Side-chain changes in a minibinder against a polymerase beta nucleotidyltransferase domain

The starting design is a 64-residue minibinder that lays two helices against a bacterial polymerase beta nucleotidyltransferase domain-containing protein. Its first helix rests on a target helix, while its second meets a strand and the stretch that follows it.

Target sequence: MTFRFGLKETTVQKIHDVLARYPQVEKAVLYGSRAKGNYRNGSDIDLTLDGQADLTLEVLYRIMTALDDLLLPYTIDLSLFHAISDPEVVEHIQRVGVIFYEKSAPRQAVCTSSTVAHN

Starting binder: NMTIEEALILAKVLAIRYKLRKPGISKEYIVDNFIKQLKRYIFDISKETIDYLVRELRKLLDQV

A model of the two together, with the target as the first chain:
């Protein structure tokens, strides 16, 4: 990955490294201004985490603390997708959300480009 | 679905964030963010419940 959503690759990788420490996180979906492309420098990073029943609010709070320890110049708005009760928020995430992190992300395309179905 | 006990834990987490990031983040921003999260996780949360939880958060913020 290079620049994604107005973030340097190093910022993205730091966030990915935190998320990778929690196998309960199957993926993280970015939404909000950075997903829509109308962000400003310093805009919030709006992330919702998806996973199974073992991705609990306790795990979410551990991840939130770990992300805060990165001391990034951004506010990360972290949520747990399956705990969101407001159906309008769920619909918005489903409509505008883009994959930011995936635990078992498919291979990168660089070694072969013959199989486009993997993209 | 967030319980009231879980919401109080969230308040503690947000108060710690305020302590780590002040003066860069205001108490008002933290309170507004807390209310946003409460409405996100507790469908149709009552004003009385929001007021109670915000009061508990403000006590924690005043301790920093």
């Amino acid at each position: 990955m290079t620049f994604r959503f107005g973030l340097k690759e190093t910022t993205v990788q730091k966030i990915h490294d935190v998320l990778a420490r929690y196998p309960q996180v199957e993926k993280a979906v970015l939404y909000g201004s950075r997903a829509k492309g109308n962000y400003r420098n310093g805009s919030d990073i709006d992330l919702t985490l998806d996973g199974q029943a073992d991705l609990t609010l306790e795990v979410l709070y551990r991840i939130m603390t770990a992300l805060d320890d990165l001391l990034l110049p951004y506010t990360i708005d972290l949520s747990l997708f399956h705990a969101i009760s407001d159906p309008e928020v769920v619909e918005h995430i489903q409509r505008v959300g883009v994959i930011f992190y995936e635990k078992s992300a498919p291979r990168q395309a660089v070694c072969t480009s013959s199989t486009v179905a993997h993209n | 679905n967030m319980t009231i006990e879980e919401a109080l834990i969230l308040a503690k987490v947000l108060a710690i964030r305020y302590k780590l990031r002040k003066p860069g983040i205001s108490k008002e921003y933290i309170v507004d963010n807390f209310i946003k999260q409460l409405k996100r996780y507790i469908f149709d949360i009552s004003k009385e419940t929001i007021d109670y939880l915000v009061r508990e958060l403000r006590k924690l913020l005043d301790q920093v």

On helix 1, binder Leu10 and Val13 lie against target Tyr61, and binder Arg17 forms a salt bridge with target Asp68. On helix 2, binder Tyr29 meets target Thr75, and binder Lys36 and Arg40 both pair with target Asp77. Binder Tyr41 and Phe43 cover parts of the target from Ser79 to Pro87. Every structure and outcome here reflects a computed view of the interface, and none is a lab measurement.

Each round changes the incumbent, meaning the best design so far. Round 1 is Met2Tyr, in the binder's N-terminal loop, where methionine grazes target Leu57. Binding after Met2Tyr is predicted to be weaker, so Met2 stays. The variant cannot be placed reliably on the target, which leaves the cause open, though a rigid ring may fit less easily than flexible methionine.

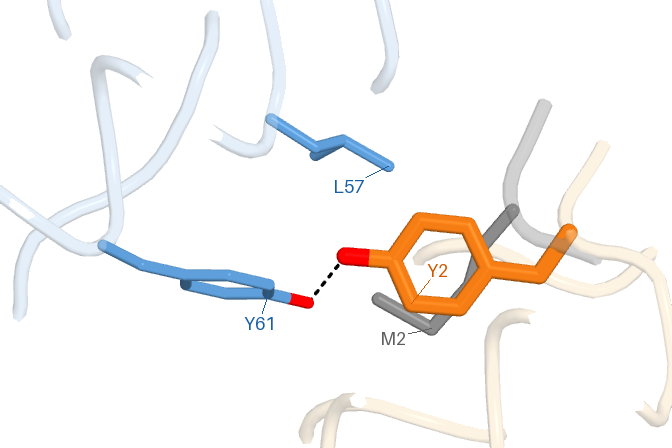
Met2Tyr beside target Leu57 and Tyr61, with the old side chain gray, the new one orange and target residues blue. Throughout, dashed lines are the polar contacts of just the one model drawn; the discussion ignores those that don't recur across predictions.

Round 2 is Arg21Gly, removing a helix 1 side chain that has no consistent contact with the target. Predicted engagement is about the same, and the change is not kept. Glycine makes no lasting contact either, but neighboring binder Lys22 now hydrogen bonds to the backbone of target Leu72 and Tyr74, which might offset any cost of putting glycine in a helix.

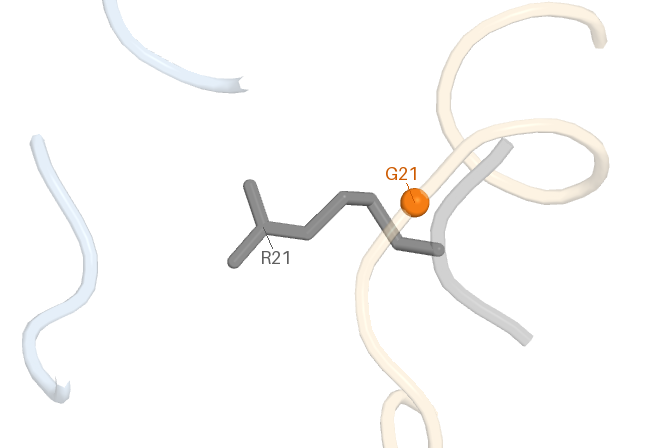
Arg21Gly, with the old binder laid onto the new pose and no target residue near enough to draw.

Round 3 is Arg40Ile on helix 2. Besides pairing with target Asp77, this arginine lies against target Ser79 and Ile84 and shares a main-chain hydrogen bond with target Ser85. The variant is modelled as a severely compromised binder and is dropped. No dependable binding arrangement emerges. Isoleucine is short and uncharged, so losing the salt bridge is a likely contributor.

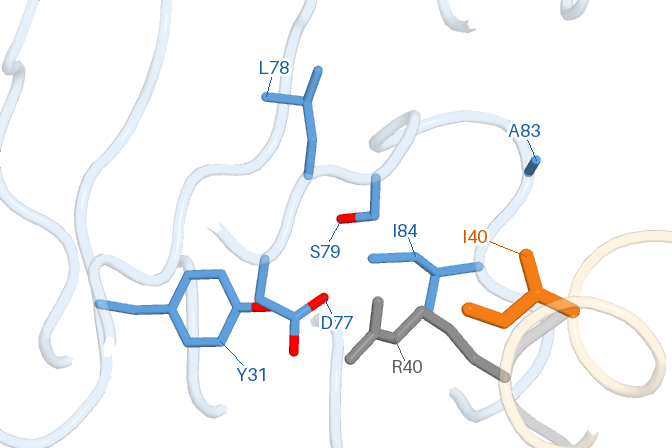
Arg40Ile with target residues including Asp77, Ser79 and Ile84.

Round 4 is Phe43Tyr, in the loop after helix 2, where the ring rests on target Ser85, Asp86 and Pro87. Relative to the incumbent, predicted binding is essentially unchanged, and Phe43 stays. Tyrosine only brushes target Ser85, which suggests that the fuller packing of phenylalanine is not decisive in this design.

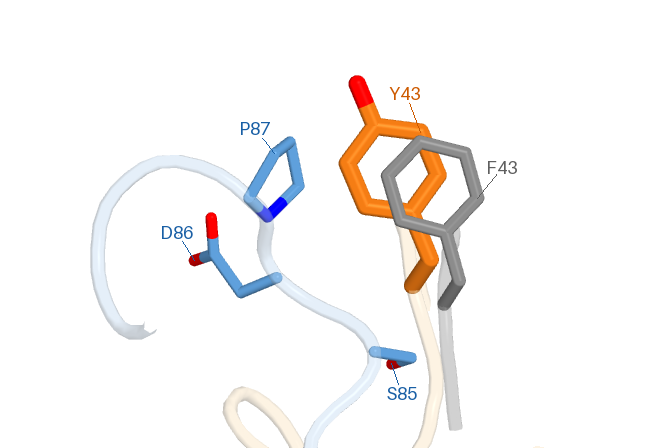
Phe43Tyr beside target Ser85, Asp86 and Pro87.

Round 5 is Arg40Gln, replacing the binder arginine that pairs with target Asp77 by a neutral amide. The change is predicted to weaken binding greatly, so Arg40 remains. The variant's position on the target is uncertain. Glutamine can donate hydrogen bonds, but polarity without arginine's charge and reach appears to be insufficient.

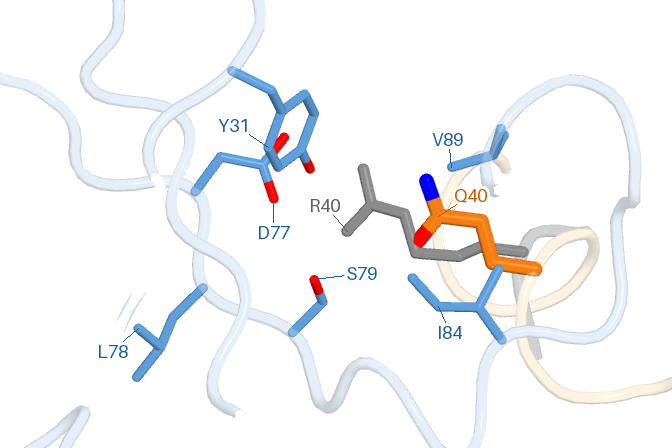
Arg40Gln with target residues including Tyr31, Asp77 and Ser79.

Round 6 is Asn1Pro, at the binder's N-terminus, which lightly touches target Ala83 and Ser85. Computed binding after Asn1Pro is about the same, and the incumbent stands. Proline makes the same glancing contacts, as one might expect at a loosely engaged chain end. Binder Arg40 gains a main-chain hydrogen bond with target Asp86, to no evident benefit.

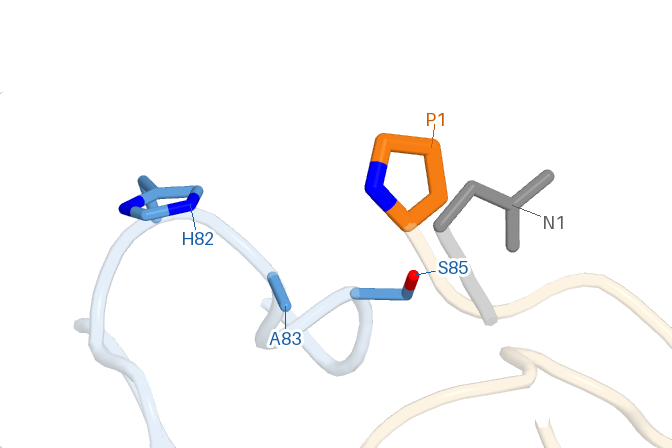
Asn1Pro near target His82, Ala83 and Ser85.

Round 7 is Arg40Phe, putting an aromatic ring where the binder meets target Asp77, Ser79 and Ile84. Predicted engagement falls sharply, and the change is discarded. There is no trustworthy complex to inspect, but the result suggests that bulk and packing surface cannot stand in for a charged partner to the aspartate.

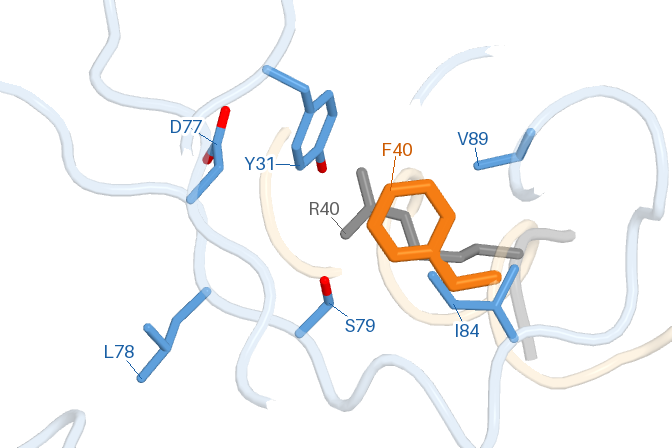
Arg40Phe with target residues including Asp77, Ile84 and Val89.

Round 8 is Arg40Val, trading the same salt-bridging arginine for a small, branched side chain. The variant is modelled as a far poorer binder and is set aside. It too lacks a well-defined placement. Valine suits helices poorly, but helix-friendly glutamine also fares badly, so the loss of a long, positive side chain better explains all four substitutions.

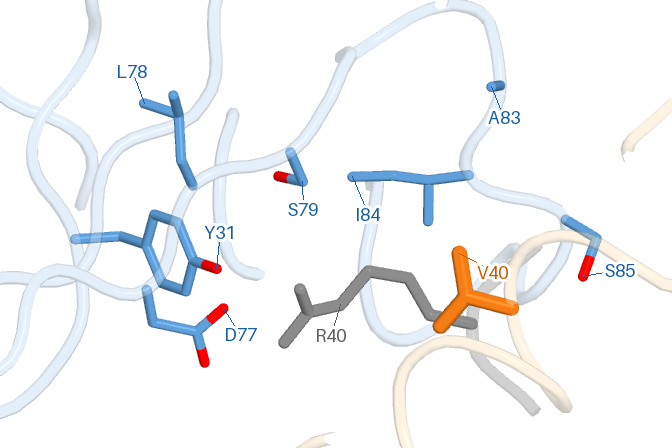
Arg40Val with target residues including Asp77, Ser79 and Ser85.

Round 9 is Gln37Ile on helix 2, where glutamine just reaches target Leu78. Relative to the incumbent, predicted binding deteriorates, so Gln37 stays. The variant does not settle into a reliable complex, and so faint an original contact does not explain the loss.

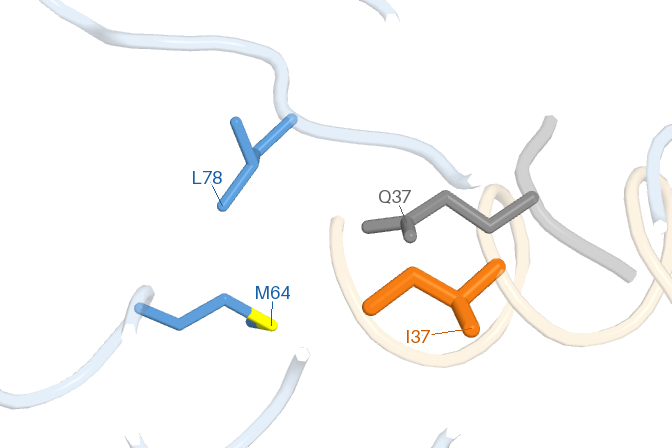
Gln37Ile near target Met64 and Leu78.

Round 10 is Val13Trp, enlarging a helix 1 residue that sits against target Tyr61. The change is predicted to leave binding about where it is and is not carried forward. Tryptophan keeps that contact and also reaches target Glu58. The extra surface may be offset by the cost of accommodating a large ring.

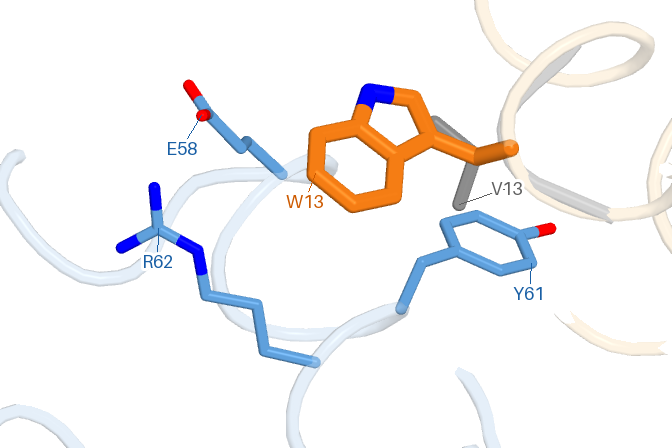
Val13Trp near target Glu58, Tyr61 and Arg62, with the old binder laid onto the new pose.

Round 11 is Ile42Asn, in the loop after helix 2, where isoleucine skims target Ser85. Binding after Ile42Asn is predicted to be much stronger, and this becomes the incumbent. The residue's backbone now hydrogen bonds to target Ser85. Helix 1 gains packing too, with binder Leu10 against target Met64 and binder Arg17 and Leu20 against target Asp68. Asparagine tolerates backbone angles that isoleucine resists, so it may let the loop relax and the whole binder seat more closely.

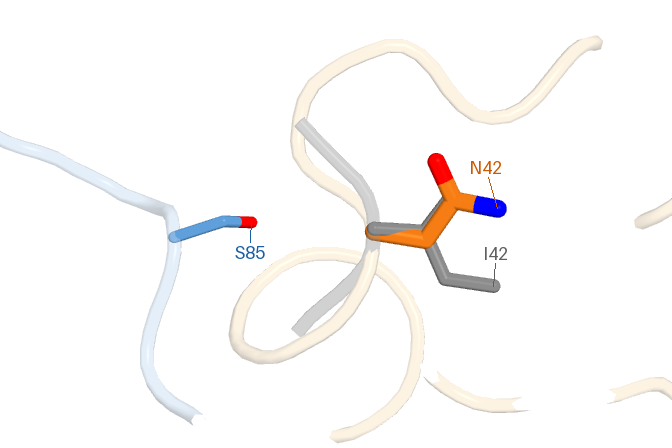
Ile42Asn beside target Ser85.

Round 12 is Glu6Phe on helix 1. The glutamate lies against target Leu57, and its backbone hydrogen bonds to target Tyr61. Modelled engagement wanes steeply, so Glu6 stays. Phenylalanine still meets the leucine, but the hydrogen bond is gone. Since that bond comes from the main chain, the ring may be shifting this end of the helix out of position.

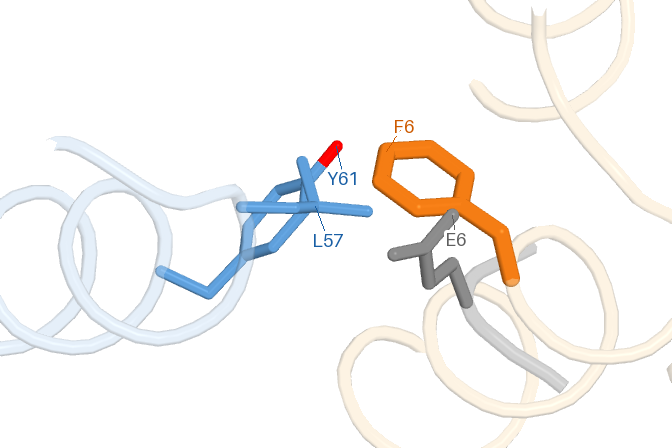
Glu6Phe beside target Leu57 and Tyr61.

Round 13 is Arg21Val. In the current incumbent, this helix 1 arginine hydrogen bonds to the backbone of target Leu72 and Tyr74. The variant is predicted to be a weaker binder and is dropped. Valine makes no sustained contact, having neither the length nor the donors. The contrast with Arg21Gly probably reflects the background, since the arginine has no such bonds to lose in the starting design.

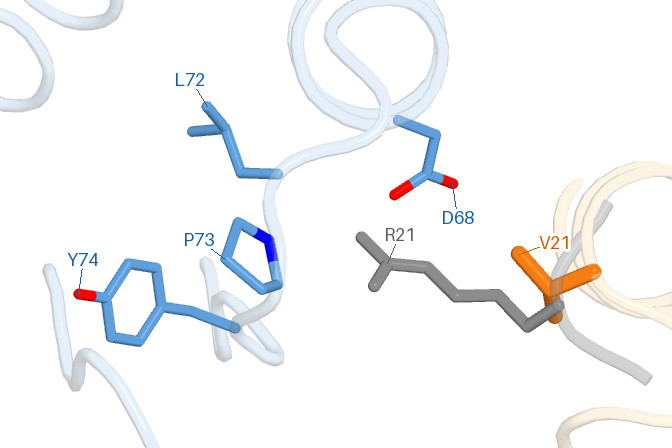
Arg21Val near target Asp68, Leu72, Pro73 and Tyr74.

Round 14 is Arg21Trp, swapping the arginine that bonds to that target loop for a large aromatic. Against the incumbent, computed binding declines, and Arg21 stays. Tryptophan leans on target Leu71 but does not reproduce the backbone bonds, and binder Tyr29 loses its hydrogen bond to target Asp44. Hydrophobic contact seems a poor substitute for well-placed donors here.

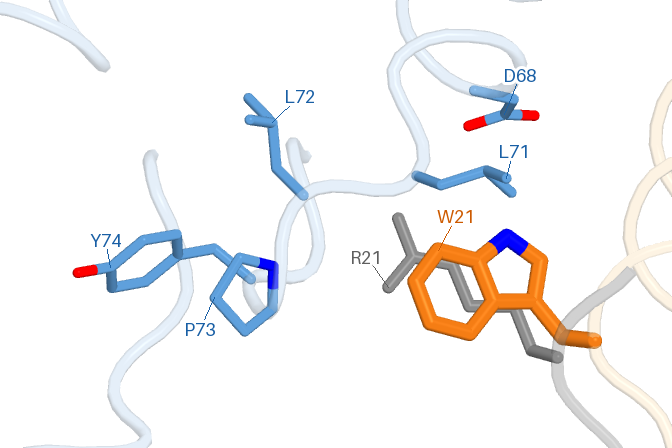
Arg21Trp with target residues including Leu71, Leu72 and Tyr74.

Round 15 is Tyr41Phe on helix 2. The tyrosine nestles among target Leu57, Ser79, Ala83 and Ile84, with its hydroxyl bonded to the backbone of target Leu80 and its own backbone bonded to target Ser85. The change is predicted to weaken binding greatly and is rejected. Phenylalanine retains the contacts with target Leu57, Ala83 and Ser85 but loses the others, and binder Arg40 comes away from target Ser79. Only the hydroxyl has been removed, so its hydrogen bond probably holds the ring in place and helps organize the surrounding patch.

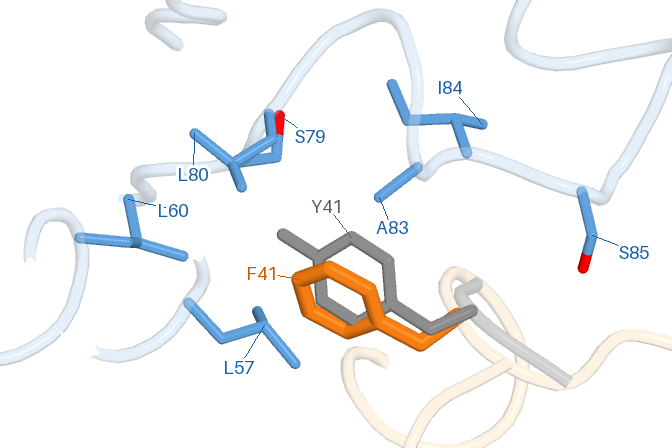
Tyr41Phe with target residues including Leu57, Ser79, Leu80 and Ile84.

Round 16 is Ile16Tyr, at a helix 1 position with no regular target contact. Binding after Ile16Tyr is predicted to be stronger, so it joins Ile42Asn in the incumbent. Tyrosine lies against target Thr65 and Asp69 and hydrogen bonds to the latter. The likely advantage is reach: the ring spans a gap that isoleucine cannot and brings a donor to an acidic side chain.

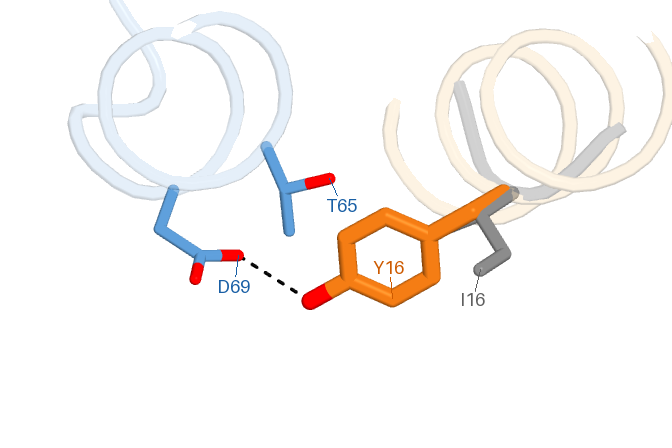
Ile16Tyr beside target Thr65 and Asp69.

Round 17 applies Val13Trp to this incumbent, in which the valine contacts target Tyr61 and Met64. Predicted engagement drops sharply, so Val13 stays. Tryptophan touches target Glu58, Tyr61 and Arg62 but misses Met64. Although binder Asn1 gains a hydrogen bond to target Ser85, binder Met2 leaves target Leu57, and target Tyr61 loses both its packing with binder Ile9 and its bond to the backbone of binder Glu6. The same change is neutral in round 10, so a more closely seated helix may have less room for bulk.

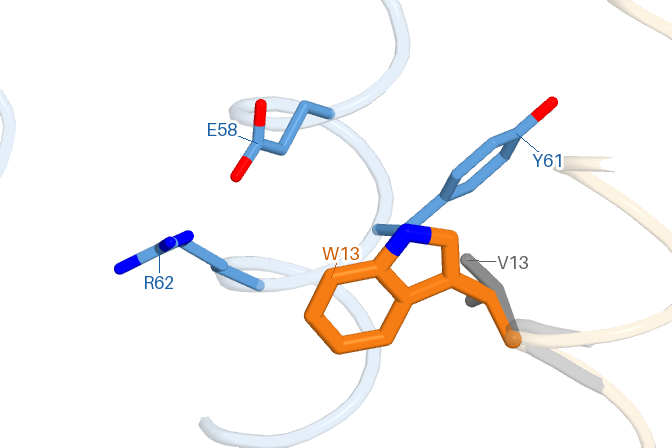
Val13Trp beside target Glu58, Tyr61 and Arg62, with the old binder superimposed on the new pose.

The best design overall carries Ile16Tyr and Ile42Asn. It is predicted to bind far better than the start, and its interface is modelled with confidence.

Final binder: NMTIEEALILAKVLAYRYKLRKPGISKEYIVDNFIKQLKRYNFDISKETIDYLVRELRKLLDQV

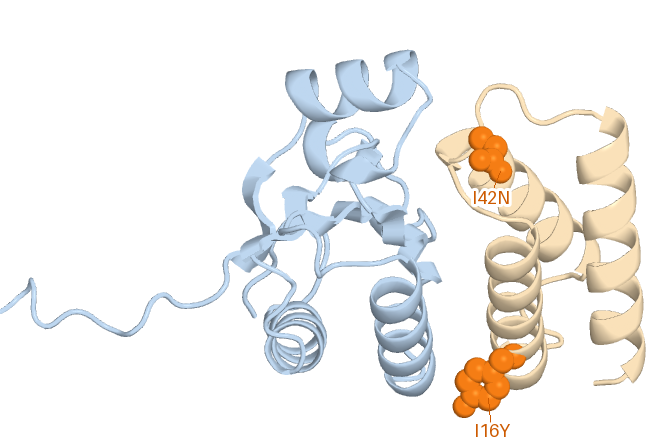
The whole final complex, with the target pale blue, the binder pale orange and binder Tyr16 and Asn42 side chains as orange spheres.

The predictions favor a binder that meets the target's strand with specific polar chemistry. Binder position 40 wants arginine, pairing with target Asp77 alongside binder Lys36, and every neutral replacement tried is very costly. Position 41 wants tyrosine, whose hydroxyl reaches the backbone of target Leu80. At position 42, asparagine is strongly preferred over isoleucine, probably for loop shape, since in the final complex target Ser85 is held by the backbones of binder Arg40, Tyr41 and Phe43.

Along helix 1, the predictions favor compact packing around target Tyr61 and Met64, with binder Glu6, Ile9, Leu10 and Val13 left in place. Farther along, they favor long hydrogen-bond donors: binder Tyr16 for target Asp69, binder Arg17 for target Asp68, and binder Arg21 for the backbone of target Leu72 and Tyr74. They argue against the aromatics tried at binder positions 2 and 6, tryptophan at 13 in the closely packed interface, valine or tryptophan at 21, and isoleucine at 37. Proline at 1 and tyrosine at 43 are tolerated in the starting design, but such tolerance needs rechecking whenever the rest of the interface changes.